Editing a nanobody against a TonB C-terminal domain-containing protein

The target, a TonB C-terminal domain-containing protein from Gemmatimonadota, had the sequence: MAWMRVVALGSSAAVVAGCQGGAGRERAGAVTPDSLPVFAGDSLPFRYPPGPYLQGIQDNVTLRLYLDEFGRPVPESTRIEEHAALAAFDSSALAGARELVFRPAMKDGKAIPFAILFPVKFRVPGGAPMPGDAPAIVPKR

The starting nanobody had the sequence: QVQLQESGGGLVQAGGSLRLSCAVSGITFSDYSMYWYRQAPGKQRELVAIIYSGGRARYADSAKGRFTISRDNTKNTVYLQMDNLKPEDTAVYYCNARVEDDSYWGQGTQVTVSS

Residues are numbered sequentially along each chain, not by an antibody scheme. Every structure and outcome here was computed, and no binding was measured.

The site on the target included a strand running from Gly24 to Arg27, a patch around Tyr66, Asp68, Glu69, Phe70 and Arg72, and a short helix carrying Glu76. The nanobody's CDR3 and the framework just after it paired with the strand through backbone hydrogen bonds. CDR2 and nearby framework residues covered the patch, while CDR1 and CDR2 both reached Glu76.

The first design carried Arg98Asp in CDR3, where the arginine had packed against and hydrogen-bonded to the target's Tyr66. Predicted affinity fell sharply. The nanobody adopted a different pose, with Asp98 forming a salt bridge to the target's Lys110. A negative charge probably suited the original position poorly, given the acidic target residues nearby.

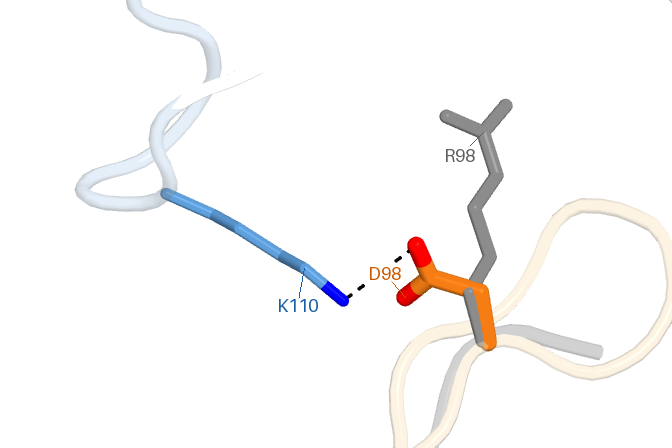
Arg98Asp near the target's Lys110, with the old binder laid onto the new pose, the old side chain gray, the new one orange and target residues blue. Here and below, any dashes link polar atoms that lie close in one sampled model; a bond that most other predictions lack is treated as absent in the text.

The next design combined Tyr35Ser in CDR1 with Tyr52Asn in CDR2. Tyr35 had only grazed the target's Tyr66 and Val74, whereas Tyr52 lay against Asp68 and hydrogen-bonded to it. There was a large fall in predicted affinity, and no reliable pose emerged. Removing both rings may have left too little surface against the target, though neither edit could be blamed alone.

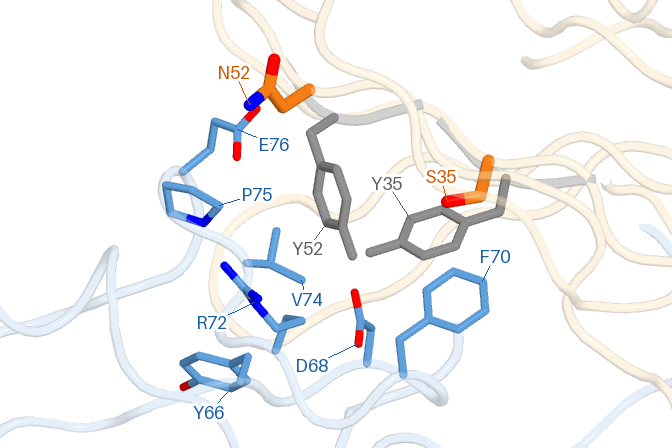
Tyr35Ser and Tyr52Asn, with target residues including Tyr66, Asp68 and Val74.

Arg58Asp reversed a charge in CDR2. The arginine had rested on the target's Phe70 and Arg72, despite sharing the latter's positive charge. Predicted affinity dropped steeply. Asp58 kept contact with Phe70 and made a salt bridge to Arg72, while the binder's Ile50 lost its packing on Asp68. The contacts did not readily explain so large a fall, but the long side chain may have mattered more than the charge match.

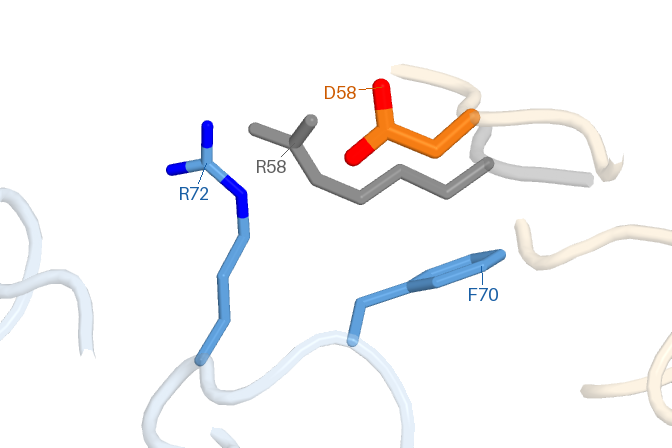
Arg58Asp beside the target's Phe70 and Arg72.

Asp101Glu and Ser103Tyr were made together in CDR3. Asp101 had formed a salt bridge with the target's Arg79 and a backbone hydrogen bond with Ala28, and Ser103 a backbone bond with Glu26. Predicted affinity rose, making this the best design so far, and both edits were carried forward. The backbone bonds survived. Glu101 now packed on Arg27 and Tyr66 and hydrogen-bonded to Tyr66, while Tyr103 lay against Ala28 and Pro113. The binder's Arg98 traded its packing on Tyr66 for Pro113 and a salt bridge to Glu69. The larger side chains probably filled the interface better, although their contributions could not be separated.

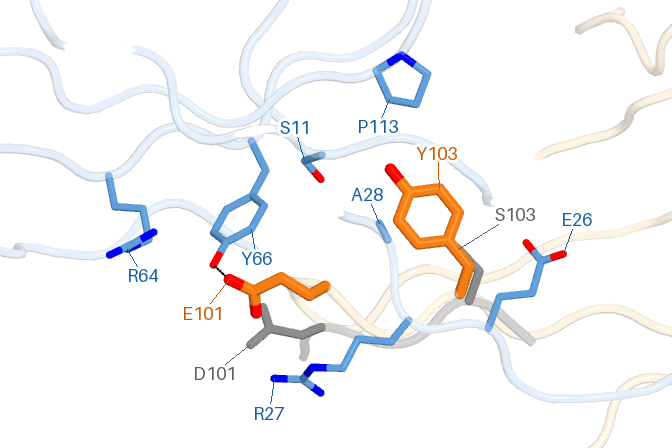
Asp101Glu and Ser103Tyr, with target residues including Glu26, Arg27, Ala28, Tyr66 and Pro113.

Tyr32Arg in CDR1 was then paired with Tyr52Gln. These tyrosines had packed on the target's Glu76 and Asp68, respectively, with Tyr52 also making a hydrogen bond. The pair lowered predicted affinity greatly. Arg32 hardly reached Glu76 despite its opposite charge, Gln52 left Asp68 for Pro75, and the binder's Ser53 lost its hydrogen bond to Glu76. Flexible polar chains seemed poor substitutes for one or both rings.

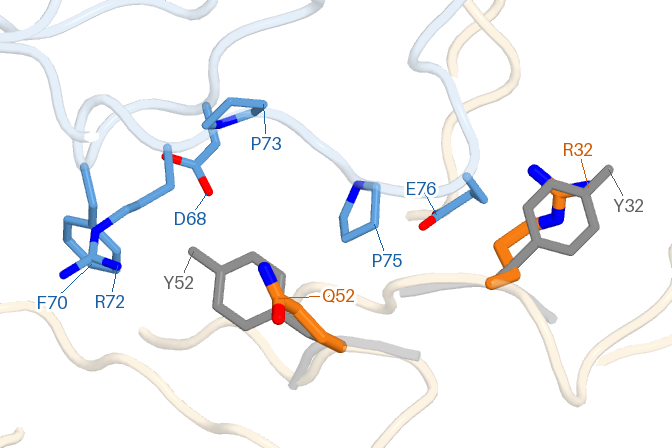
Tyr32Arg and Tyr52Gln, with target residues including Asp68, Pro75 and Glu76.

Arg98Lys kept the positive charge of a residue that bridged to the target's Glu69 and touched Pro113. Predicted affinity fell. Lys98 made neither contact and merely brushed Ser77. Together with the aspartate result, this suggested that the position needed the reach and broad hydrogen-bonding group of arginine.

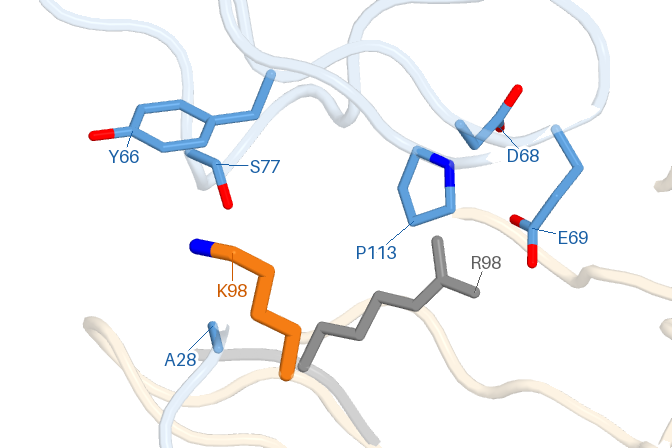
Arg98Lys, with target residues including Glu69, Ser77 and Pro113.

Glu100Asp shortened a CDR3 side chain that packed on the target's Tyr66 and Arg79 and formed a salt bridge with Arg79. Predicted affinity was essentially unchanged, and the edit was not kept. Asp100 retained the salt bridge and the Tyr66 contact, which probably made the lost packing on Arg79 tolerable.

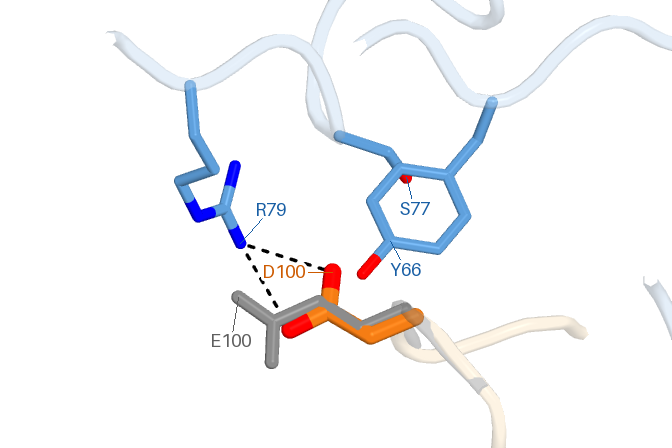
Glu100Asp near the target's Tyr66, Ser77 and Arg79.

Another design joined Glu100Asp, at that same Arg79 contact, to Tyr32Leu, which replaced the ring lying on the target's Glu76. This time predicted affinity declined. Asp100 still bridged to Arg79 and added a backbone hydrogen bond to Ser77, but Leu32 scarcely touched Glu76, and the binder's Ser53 lost its bond there. Because Glu100Asp alone had been neutral, the leucine was the likelier cause.

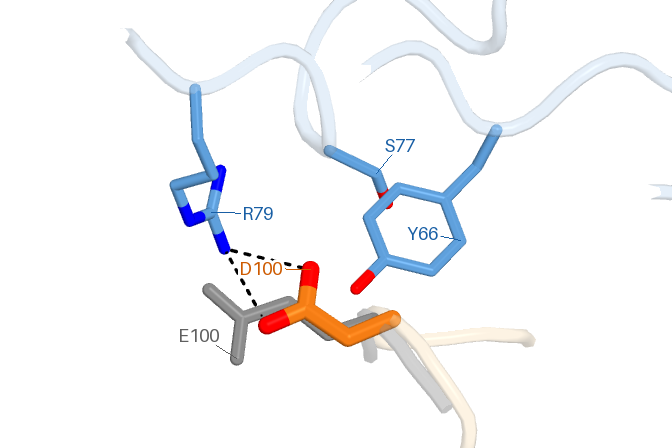
Glu100Asp with the target's Tyr66, Ser77 and Arg79.

Tyr52Leu and Glu100Ile put hydrophobic side chains in place of the partners of the target's Asp68 and Arg79. The result was a fall in predicted affinity. Leu52 made only a glancing contact with Pro75, and Ile100 packed on Tyr66 and Arg79 without a salt bridge. The binder's Ser53 and Glu101 also lost hydrogen bonds. Either edit could have been responsible, since each removed a polar interaction with a charged residue.

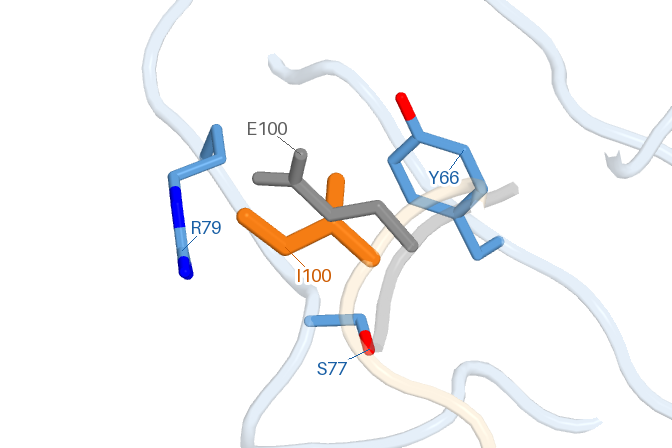
Glu100Ile with the target's Tyr66, Ser77 and Arg79.

Ser33Lys in CDR1 came with Tyr59Phe in CDR2. Ser33 had hydrogen-bonded to the target's Glu76 through both backbone and side chain, while Tyr59 just skimmed Phe70. Predicted affinity fell a long way, and the complex could not be modelled with confidence. A lysine too long for the serine's place was a plausible cause, though it was not tested alone.

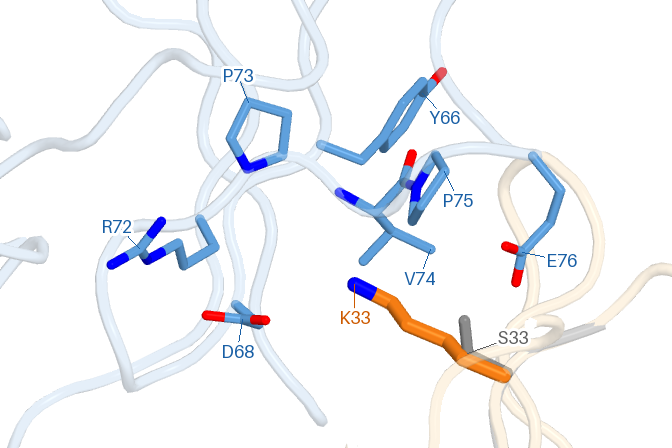
Ser33Lys laid onto the earlier design's pose, with target residues including Val74, Pro75 and Glu76.

Tyr32Glu was a single edit to the ring that rested on the target's Glu76. A large drop in predicted affinity followed. Glu32 was left almost out of contact, and the binder's Arg98 and Glu101 lost interactions as well. Charge repulsion may have contributed, but arginine and leucine had also fallen away from Glu76, so the common problem was probably loss of the ring.

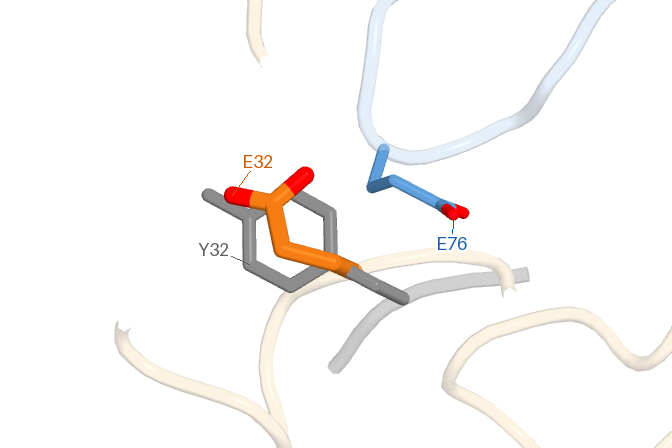
Tyr32Glu beside the target's Glu76.

Ile50Thr altered a CDR2 residue that packed on the target's Asp68 and Phe70. Predicted affinity rose, and the edit was kept in what became the best design so far. Thr50 still touched Phe70, while the binder's Tyr35 now packed on Asp68 and hydrogen-bonded to it. The binder's Tyr37 gained packing on Glu69, although Arg98 and Tyr103 lost contact with Pro113. The smaller, more polar threonine apparently let a tyrosine take over as a better partner for the aspartate.

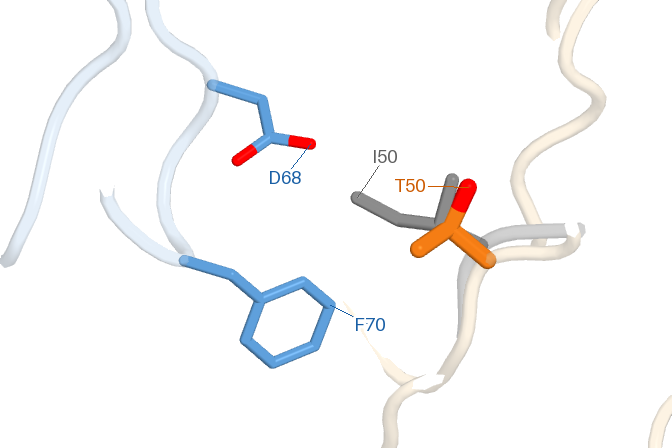
Ile50Thr beside the target's Asp68 and Phe70.

Tyr103Arg replaced a ring that now lay on the target's Ala13 and Ala28, its backbone bonded to Glu26. Predicted affinity went down. Arg103 kept the backbone bond and formed salt bridges with Glu26 and Glu69, but left Ala13, and the binder's Arg98 lost its own bridge to Glu69. The new arginine may have displaced an existing interaction while covering the nonpolar surface less well.

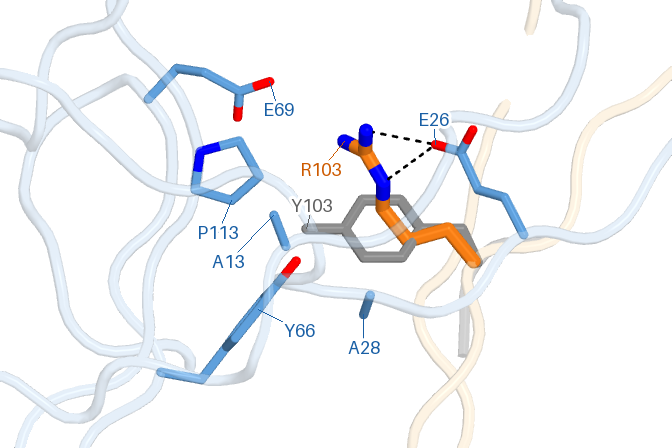
Tyr103Arg, with target residues including Ala13, Glu26, Ala28 and Glu69.

Val99Ile and Tyr103Ser were combined in CDR3. Val99 had lightly touched the target's Ser77 and Arg79, and Tyr103 had covered Ala13 and Ala28. Here predicted affinity fell. Ile99 remained marginal, Ser103 kept only the backbone bond to Glu26, and the binder's Glu101 lost its packing and salt bridge with Arg27. Loss of the ring was the likelier explanation, though an effect of isoleucine could not be excluded.

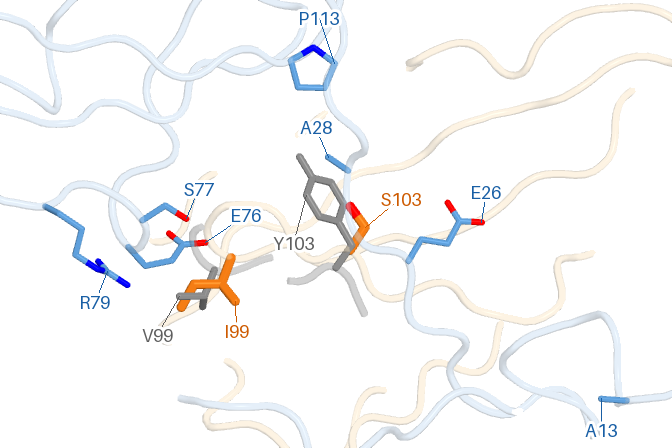
Val99Ile and Tyr103Ser, with target residues including Ala13, Ala28, Ser77 and Arg79.

Ser33Asn enlarged the residue whose backbone and hydroxyl both bonded to the target's Glu76. Predicted affinity fell sharply. Asn33 retained only the backbone bond. The binder's Ser53 also lost its bond to Glu76, and its Arg56 lost a salt bridge to the target's Glu99. As the lysine design had suggested, there seemed to be little room here for more than a serine.

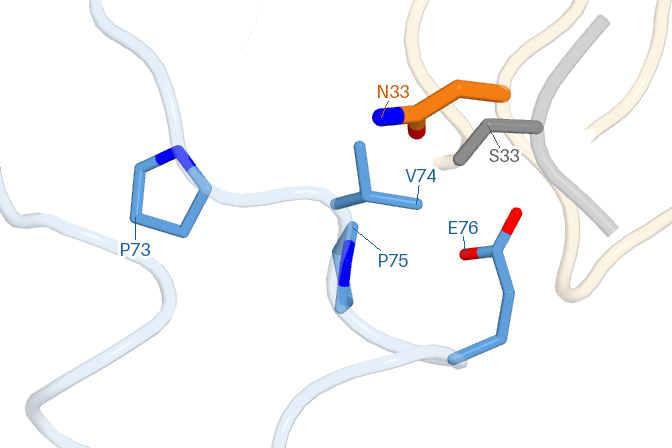
Ser33Asn, with target residues including Pro75 and Glu76.

The best design overall carried Ile50Thr, Asp101Glu and Ser103Tyr. It had a confidently modelled interface and a predicted affinity far above that of the starting nanobody. Its sequence was: QVQLQESGGGLVQAGGSLRLSCAVSGITFSDYSMYWYRQAPGKQRELVATIYSGGRARYADSAKGRFTISRDNTKNTVYLQMDNLKPEDTAVYYCNARVEEDYYWGQGTQVTVSS

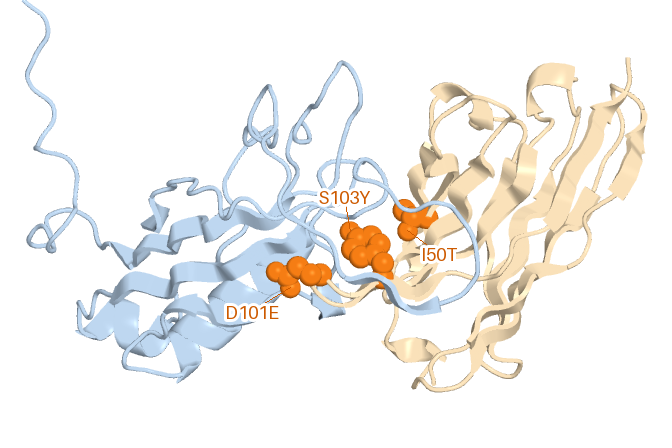
The final complex, with the target pale blue, the binder pale orange and the side chains that differ from the start as orange spheres.

The predictions favored a binder that paired its backbone with the target's Gly24, Glu26 and Ala28 and placed acidic side chains at positions 100 to 102 against the target's Arg79, Arg27 and Arg25. Either glutamate or aspartate served at position 100. They favored arginine at binder position 98 for Glu69, and tyrosine at 103 over the target's alanines. Around the target's Asp68 and Phe70, the preferred arrangement was a small threonine at 50 with Tyr35, Tyr52 and Arg58. The target's Glu76 was best met by the binder's Tyr32, Ser33 and Ser53. The predictions argued against enlarging Ser33, replacing the interface tyrosines, or giving up established packing merely to match a charge.